# Minibinder design against a Sphingomonadaceae STAS domain-containing protein

Target sequence: MPIRLFKRKAVLSGEVDVETAETLHAWLIEAPGRTIDLGGCTHIHPACVQVVLASGAPVLALPADADLHGWLAPLFSPD

Starting binder sequence: MSREEVRRLFLEFLALMIKINGGFEGVNFDAIDEFIEGLSREELRRLAEAMRRQARLLERSAGSNPEMRRYIRNMRRVIEFMERKLA

Co-folded model of the target and the binder:
Amino acid sequence: MPIRLFKRKAVLSGEVDVETAETLHAWLIEAPGRTIDLGGCTHIHPACVQVVLASGAPVLALPADADLHGWLAPLFSPD
Amino acid sequence: MSREEVRRLFLEFLALMIKINGGFEGVNFDAIDEFIEGLSREELRRLAEAMRRQARLLERSAGSNPEMRRYIRNMRRVIEFMERKLA
């Protein structure tokens, strides 16, 4: 499964598609205080990136793939 | 409008876009127009601003990613549509 939902954390992995973005969106609006782990992703559909950005939810980890990390880090790294 | 209210509006719009267009993989201006008709002028302005801010962030970070470039182009088409309604 490209997404595993815990009480306060969503763990995304593999190829994250638009259906996963819809699932994540619904989950994020259910309750505040939720966080996201992108560390296992090998691809992330742009809609999912938008959902995470718009939600303001903290991102706990970024993918190891250098290209994916390179474009996600400016969006989600805490400074 | 508060930042939280704008965030909720943007997430509501994204929910519709994901359902009907795969986010911004395409554009469905009839559906977008219907959503926009339900907004006040202030709501539409704030939504367009939020969209433009996010498009700028994505564009700066995306590099040469072709999937993201096409996606952002469609976002810009929708933003221009919104701004035309505000003009």
């Amino acid at each position: 499964m490209p997404i595993r939902l815990f009480k306060r954390k969503a763990v995304l992995s593999g190829e994250v598609d638009v259906e996963t973005a819809e699932t994540l969106h619904a989950w994020l609006i259910e309750a505040p205080g939720r966080t996201i782990d992108l560390g296992g992703c090998t691809h992330i559909h742009p809609a999912c990136v938008q959902v995470v950005l718009a939600s303001g939810a903290p991102v706990l980890a970024l993918p190891a793939d250098a290209d994916l990390h390179g474009w996600l880090a400016p969006l989600f790294s805490p400074d | 409008m508060s930042r939280e209210e704008v965030r909720r509006l943007f997430l509501e719009f994204l929910a519709l876009m994901i359902k009907i267009n795969g986010g911004f993989e395409g554009v469905n201006f009839d559906a977008i127009d219907e959503f926009i008709e339900g907004l006040s002028r202030e709501e539409l302005r704030r939504l367009a601003e939020a969209m433009r801010r996010q498009a700028r962030l994505l564009e700066r970070s995306a590099g040469s990613n072709p999937e993201m470039r096409r996606y952002i182009r469609n976002m810009r088409r929708v933003i221009e549509f919104m701004e035309r309604k505000l003009a």

All structures and outcomes here are model-based predictions, and none has been tested experimentally.

## 1. L14P/L58K

The starting design is the first baseline. Its L14, in helix 1, rests against target Q50, and its L58, in helix 3, against target L75. L14P/L58K is predicted to leave a much weaker binder.

The variant cannot be placed reliably on the target, so its contacts are unknown. Proline may disrupt the helix, and lysine brings a charge to a hydrophobic contact; either could be responsible.

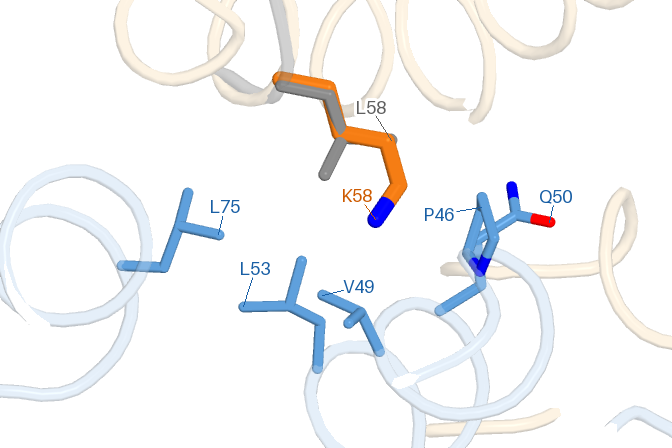
L58K, laid onto the baseline pose near target Q50, L53 and L75, with the old side chain gray, the new one orange and target residues blue. Dashes in these pictures mark polar contacts in a single prediction; the discussion ignores those that don't recur across predictions.

## 2. M17L/Y71H

Binder M17, in helix 1, has no consistent contact with the target. Binder Y71, in helix 4, lies against target P46, A47 and Q50 and hydrogen-bonds to Q50. For predicted binding, M17L/Y71H is about neutral, and the baseline stays.

Binder L17 remains off the interface, while H71 reproduces the tyrosine's contacts. A smaller polar ring apparently serves just as well, even though binder F24 loses touch with target Q50.

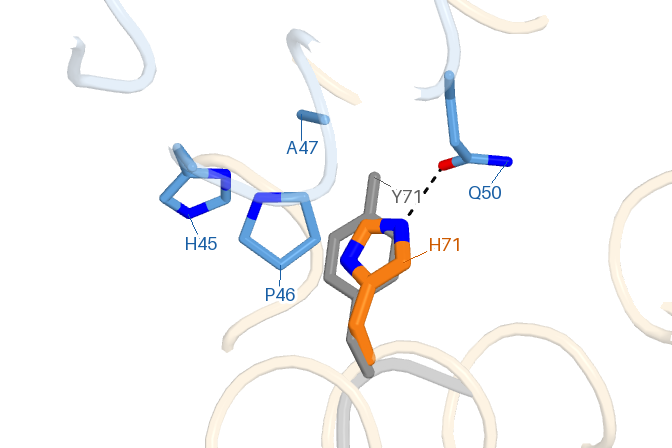
Y71H beside target H45, P46, A47 and Q50.

## 3. F10Y/L14A

In the binder's first helix, F10 touches target A54 and L14 touches target Q50. With F10Y/L14A, predicted binding falls sharply, so neither replacement is kept.

Binder Y10 adds a hydrogen bond to target Q50, but A14 no longer reaches the target, and binder Q54 loses its packing and hydrogen bonds with Q50. The new bond seems a poor exchange for the leucine's bulk and the glutamine's polar contacts.

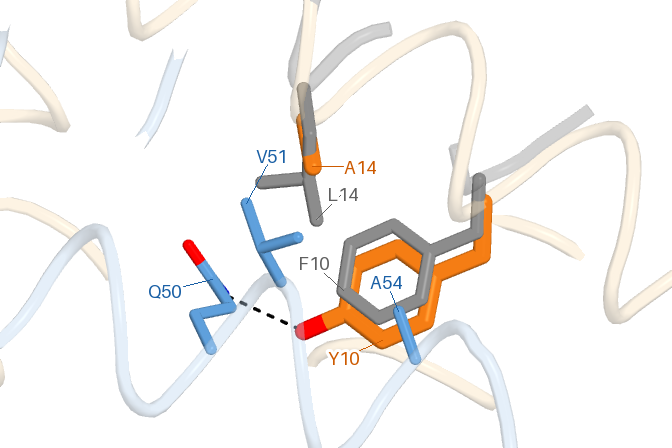
F10Y/L14A near target Q50, V51 and A54.

## 4. R7K/F10V

Binder R7, in helix 1, lies against target S55 and hydrogen-bonds to its backbone, while binder F10 meets target A54. Swapped into the baseline, R7K/F10V hardly alters predicted binding and is not adopted.

Binder K7 keeps the contact without the hydrogen bond, and V10 only grazes target A54. This end of the helix appears to need neither that bond nor an aromatic ring.

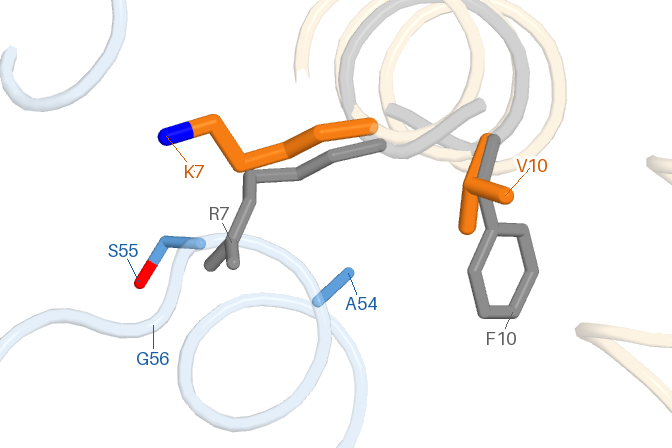
R7K/F10V near target A54, S55 and G56.

## 5. R7M/Q54M/E67P/Y71F

Binder R7 hydrogen-bonds to the backbone of target S55. Binder Q54, in helix 3, and Y71 both hydrogen-bond to target Q50, and binder E67, in helix 4, does so to target H43. For the binder carrying R7M/Q54M/E67P/Y71F, modelled association is disfavored relative to the baseline.

All these bonds disappear. Binder M7, M54 and F71 still pack against the target, while P67 only brushes target P46. Leaving the amide of target Q50 without its polar partners is a plausible cost, though no replacement is isolated.

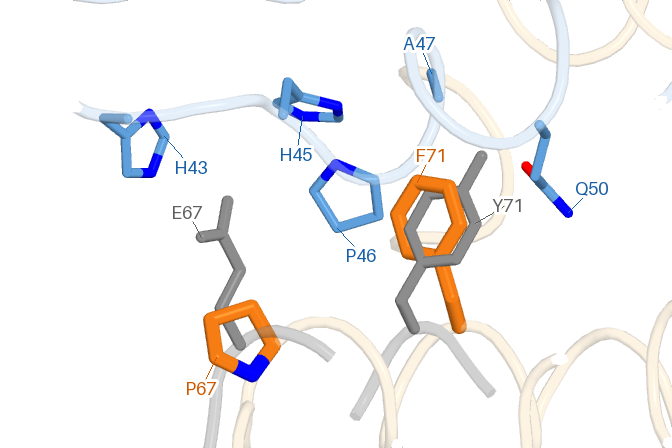
Y71F and E67P near target H43, H45, P46 and Q50.

## 6. L14W/A15E

Binder L14 touches target Q50, and its neighbor A15 sits against target H25. L14W/A15E probably makes a worse binder, by prediction, and is dropped.

Binder W14 spreads across target A21, H25, A47, Q50 and V51 and hydrogen-bonds to Q50, while E15 stays against H25. However, binder L11 loses target A54 and S55. The larger side chains may push helix 1 out of position, offsetting the broader contact.

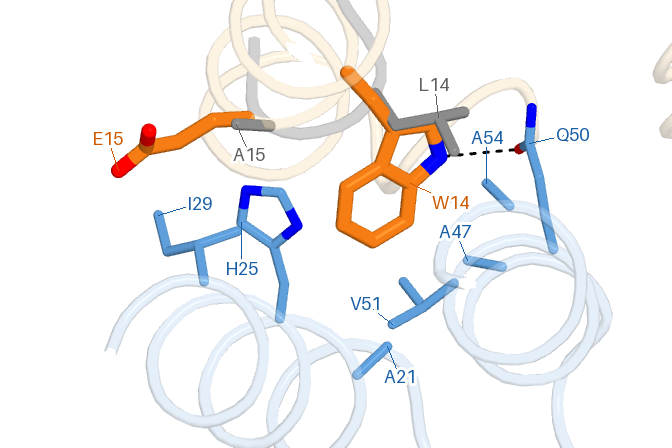
L14W/A15E near target A21, H25, Q50 and V51.

## 7. Q54I/L57G

In helix 3, binder Q54 hydrogen-bonds to the side chain and backbone of target Q50 and touches target L53. Binder L57 just grazes target L75. Q54I/L57G is expected to leave a far weaker binder, so the baseline stands.

Binder I54 retains only the contact with target L53, and G57 stays marginal. Isoleucine cannot replace the amide's hydrogen bonds, and glycine may also loosen the helix.

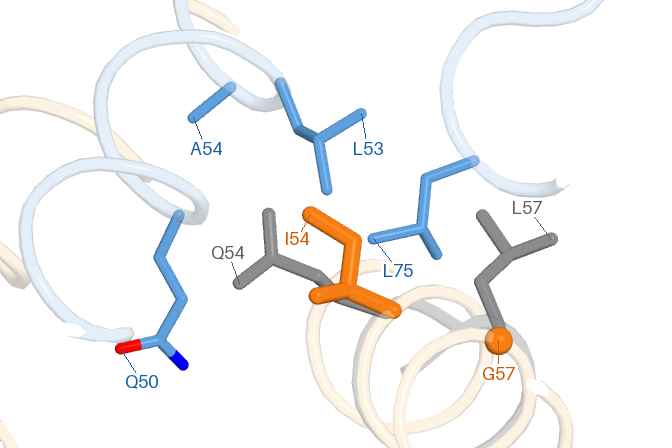
Q54I/L57G near target Q50, L53, A54 and L75.

## 8. A15I/G22W

Binder A15 meets target H25, and binder G22, in the loop after helix 1, lies at the fringe of target V18, H45 and A47. For predicted binding, A15I/G22W is detrimental, and it is set aside.

Binder I15 still touches target H25, but W22 finds no lasting partner. Binder L11 loses its backbone hydrogen bond to target H25, and binder E25 its bond to target H45. Added bulk may disturb both the helix's seating and the loop's shape.

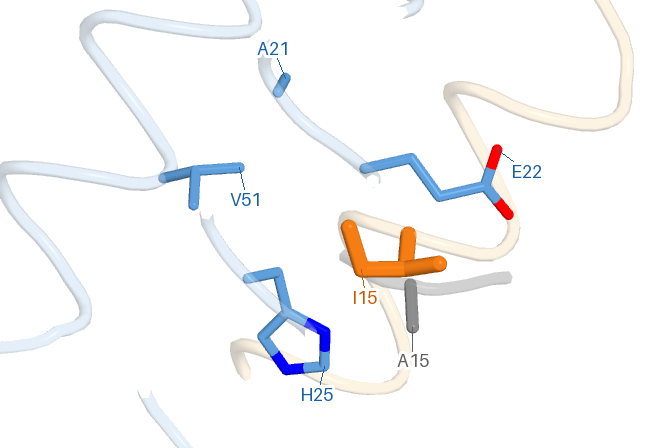
A15I near target A21, E22, H25 and V51.

## 9. A15S/L57K/S64H/E80R

Binder A15 contacts target H25, and binder L57 skims target L75. Binder S64, in a loop, and E80, in helix 4, have no regular target partners. With A15S/L57K/S64H/E80R, predicted binding rises, and this variant becomes the baseline.

Binder S15 hydrogen-bonds to target H25, and K57 lies against target L53, presumably through its aliphatic stem. Binder L14 and I18 also gain contact with H25, while H64 and R80 remain off the interface. A closer fit of helix 1 may help, but the credit cannot be assigned to one replacement.

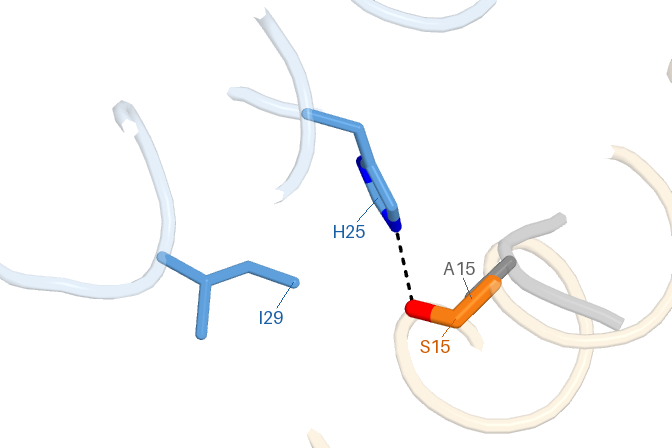
A15S near target H25 and I29.

## 10. L14M/E67D

Binder L14 now touches target H25, Q50 and V51. Binder E67 hydrogen-bonds to target H43 and rests against P46. Introduced into the baseline, L14M/E67D severely impairs predicted binding and is not kept.

Binder M14 reaches only target Q50, and the shorter D67 loses the hydrogen bond and most of the contact with P46. Flexible methionine may fill the site less well than branched leucine, although the two replacements cannot be separated.

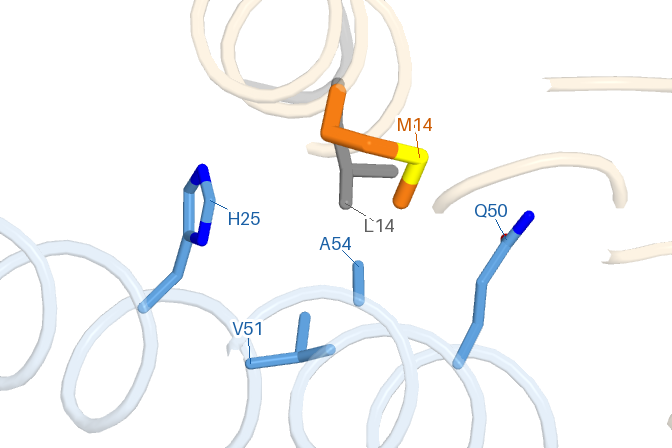
L14M near target H25, Q50, V51 and A54.

## 11. I18L/M68L

Binder I18, in helix 1, contacts target E22 and H25. Binder M68, in helix 4, spans target P46, V49 and W71. With I18L/M68L, modelled association is less favorable than for the baseline, which stays.

Binder L18 adds target A21, but L68 no longer reaches target V49, and binder L14 loses target H25 and V51. Both replacements preserve hydrophobicity, which suggests that shape and reach matter at one or both sites.

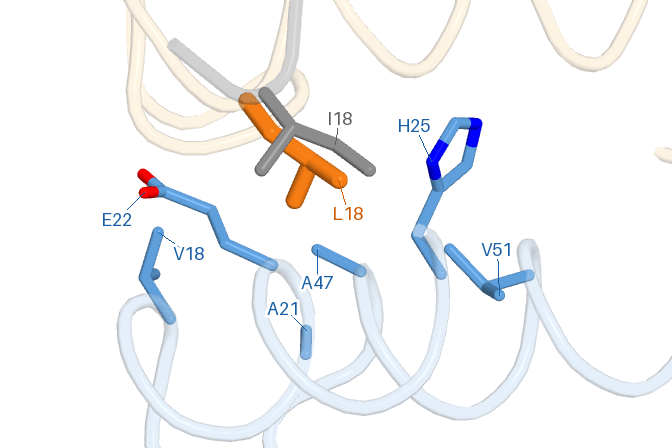
I18L near target A21, E22 and H25.

## 12. F24N/Q54W

Binder F24, in the loop after helix 1, touches target Q50, and binder Q54 lies against target Q50, L53 and A54. The prediction for F24N/Q54W is probably a worse binder, so it goes no further.

Binder N24 drops out of the interface, W54 touches only target Q50 and L53, and binder E25 loses its bond to target H45. The loop may be disturbed, or tryptophan may be too large for the glutamine's place.

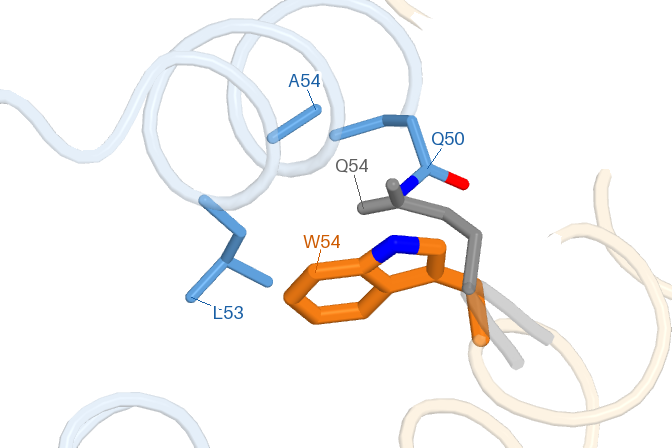
Q54W near target Q50, L53 and A54.

## 13. I18Y/E67Q

Binder I18 sits against target E22 and H25, while binder E67 engages target H43 and P46. I18Y/E67Q leaves a binder predicted to be much weaker, and the baseline is unchanged.

Binder Y18 extends to target A47 and V51 and hydrogen-bonds to the V51 backbone, but binder L14 loses target H25 and V51. Binder Q67 keeps P46 without the bond to H43. The tyrosine may be displacing a useful neighbor as it makes its own contacts.

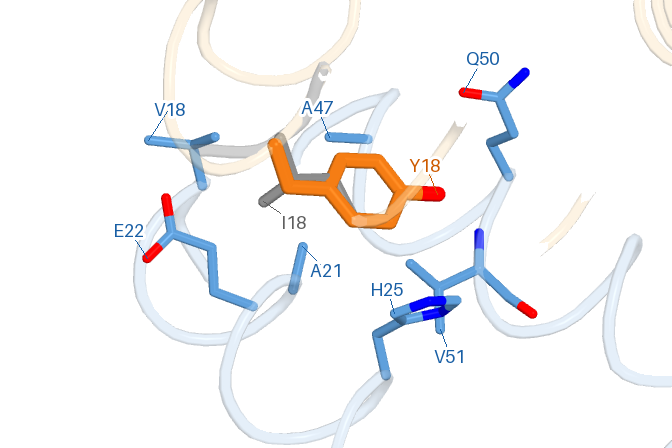
I18Y near target E22, H25, A47 and V51.

## 14. R60F/M75Q

Binder R60, in helix 3, is only just in reach of target P74. Binder M75, in helix 4, rests against target Q50. For computed binding, R60F/M75Q is unfavorable, and it is not carried forward.

Binder F60 makes no sustained contact, and Q75 exchanges packing for a hydrogen bond to target Q50. That residue may benefit from nonpolar cover as well as polar partners. Contacts also shift along helix 1, leaving the cause uncertain.

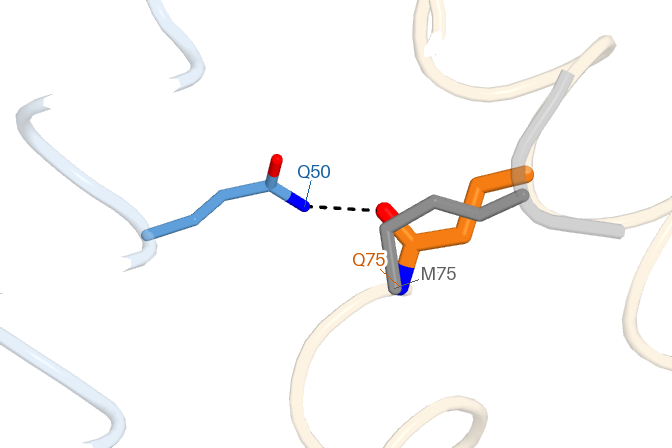
M75Q beside target Q50.

## 15. K19M/G22L

Binder K19, in helix 1, grazes target E22, and binder G22 lightly touches target V18, H45 and A47. With K19M/G22L, predicted binding goes down, so the baseline stays.

Binder M19 leaves the interface. Binder L22 reaches target V18 and E19, but binder F24 loses target Q50. As with tryptophan at position 22, the loop may miss glycine's backbone freedom; removing a positive charge near target E22 could also hurt.

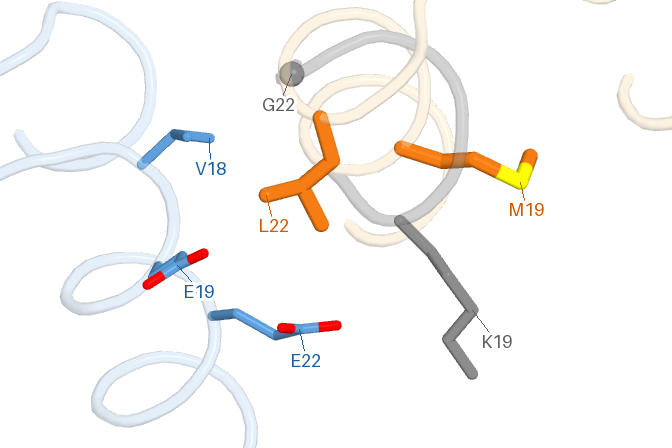
G22L and K19M near target V18, E19 and E22.

## 16. S15G/K19R

Binder S15 hydrogen-bonds to target H25, and binder K19 makes slight contact with target E22. Placed in the baseline, S15G/K19R boosts predicted binding, and both replacements are carried forward.

Binder G15 and R19 only skim those same partners. Binder R7 and L11 regain target S55 and binder I18 gains target A21, while L11 and L14 lose packing against H25. The serine's hydrogen bond is apparently dispensable. Small size at position 15 may let the helix settle, but the contacts do not clearly explain the gain.

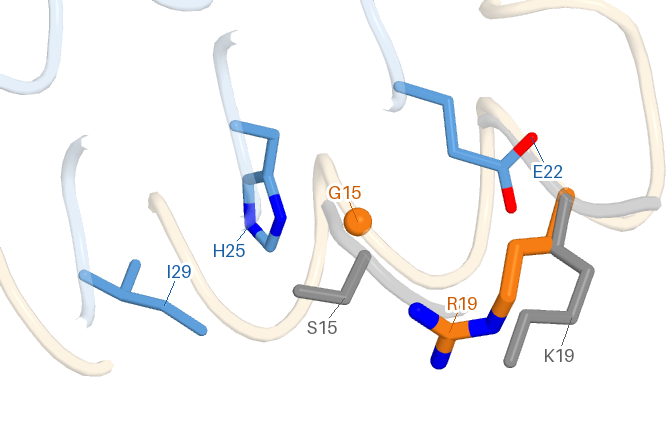
S15G/K19R near target E22, H25 and I29.

## 17. N65L/Y71E

Binder N65, in the loop before helix 4, has no consistent target contact in this baseline. Binder Y71 touches target P46 and Q50 and hydrogen-bonds to Q50 and the A47 backbone. With N65L/Y71E, modelled association is favored over the baseline, and the variant takes its place.

Binder L65 now lies against target W71, as does binder A62. Binder E71 keeps P46 and the bond to Q50, though not the bond to A47. Hydrophobic cover for the target's tryptophan is a likely benefit, and position 71 seems to need a hydrogen-bonding group more than a ring.

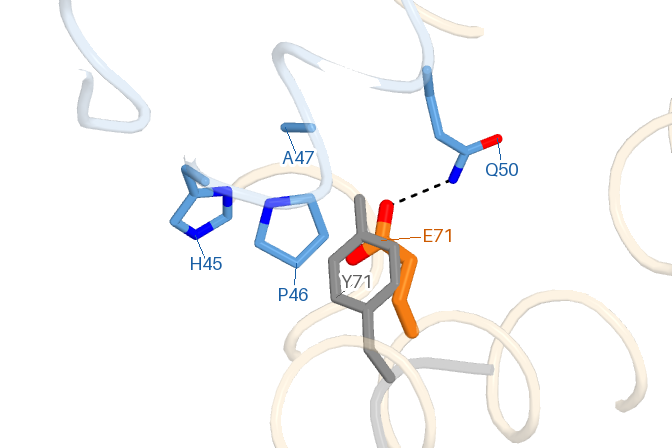
Y71E near target H45, P46, A47 and Q50.

## 18. F10Y/L58F/S61L/A62L

Binder F10 touches target A54. In helix 3, binder L58 contacts target Q50, L53 and L75, S61 hydrogen-bonds to the backbone of target W71, and A62 touches that tryptophan. F10Y/L58F/S61L/A62L is predicted to be a far worse binder and is discarded.

The new side chains keep much the same neighbors, and binder L62 adds target L75. But the serine's hydrogen bond is gone, binder Q54 loses its bond to the target Q50 backbone, and binder E67 loses target H43 and P46. The combined bulk probably crowds helix 3 against the target.

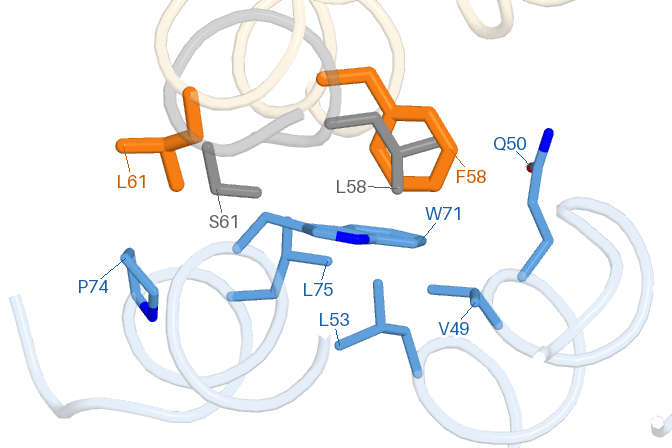
L58F and S61L near target L53, W71, P74 and L75.

## 19. E25Q/E67S

Binder E25, in the loop after helix 1, hydrogen-bonds to target H45. Binder E67 hydrogen-bonds to target H43 and touches P46. E25Q/E67S leaves a binder predicted to be about equally good, and the baseline is retained.

Binder Q25 and S67 make only glancing contacts, and both histidine bonds vanish. These bonds therefore look optional, which suggests that losing the one to H43 does not by itself explain variants 5, 10 and 13.

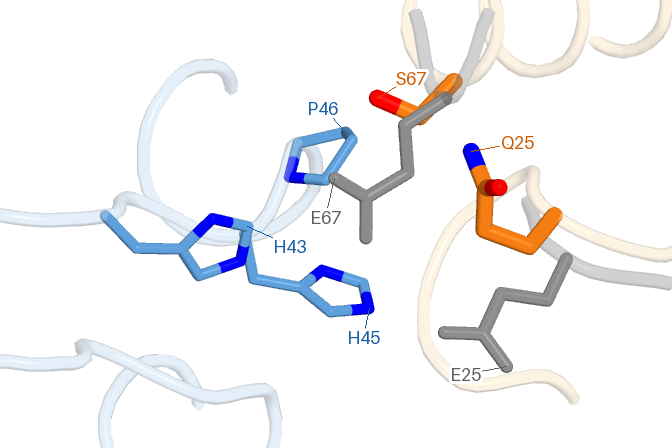
E67S and E25Q near target H43, H45 and P46.

## The final design and what the target favors

The best design is variant 17, which differs from the start by A15G/K19R/L57K/S64H/N65L/Y71E/E80R. It is predicted to bind far better than the starting design, with a confidently modelled interface.

Final binder sequence: MSREEVRRLFLEFLGLMIRINGGFEGVNFDAIDEFIEGLSREELRRLAEAMRRQARKLERSAGHLPEMRREIRNMRRVIRFMERKLA

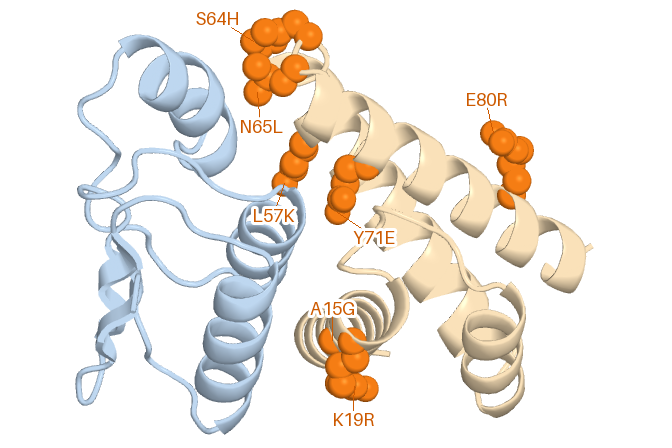
The final complex, with the target pale blue, the binder pale orange and side chains that differ from the start shown as orange spheres.

The predictions favor surrounding target Q50 with both polar and nonpolar partners. Binder Q54 and E71 supply hydrogen bonds, while L14, F24, L58 and M75 supply packing. Glutamine is preferred at position 54, and position 71 also accepts tyrosine or histidine. Every variant that replaces L14, Q54 or L58 fares worse, though always with other replacements present.

The target's hydrophobic patch of P46, V49, L53, W71, P74 and L75 suits aliphatic side chains such as binder L58, L65 and M68, with small residues at 61 and 62 and serine's hydrogen bond to the target backbone. Along helix 1, the predictions favor leucine at 11 and 14, isoleucine at 18, glycine or serine at 15 and a basic residue at 19, followed by glycine at 22 in the loop. There is more latitude at the edges, with lysine tolerated at 7, valine at 10, glutamine at 25 and serine at 67.

They argue against helix-breaking residues at the interface, added bulk at binder positions 14, 15, 18, 22, 54 and 58, and removing the polar partners of target Q50. An extra contact or hydrogen bond is a poor guide when it comes at a neighbor's expense.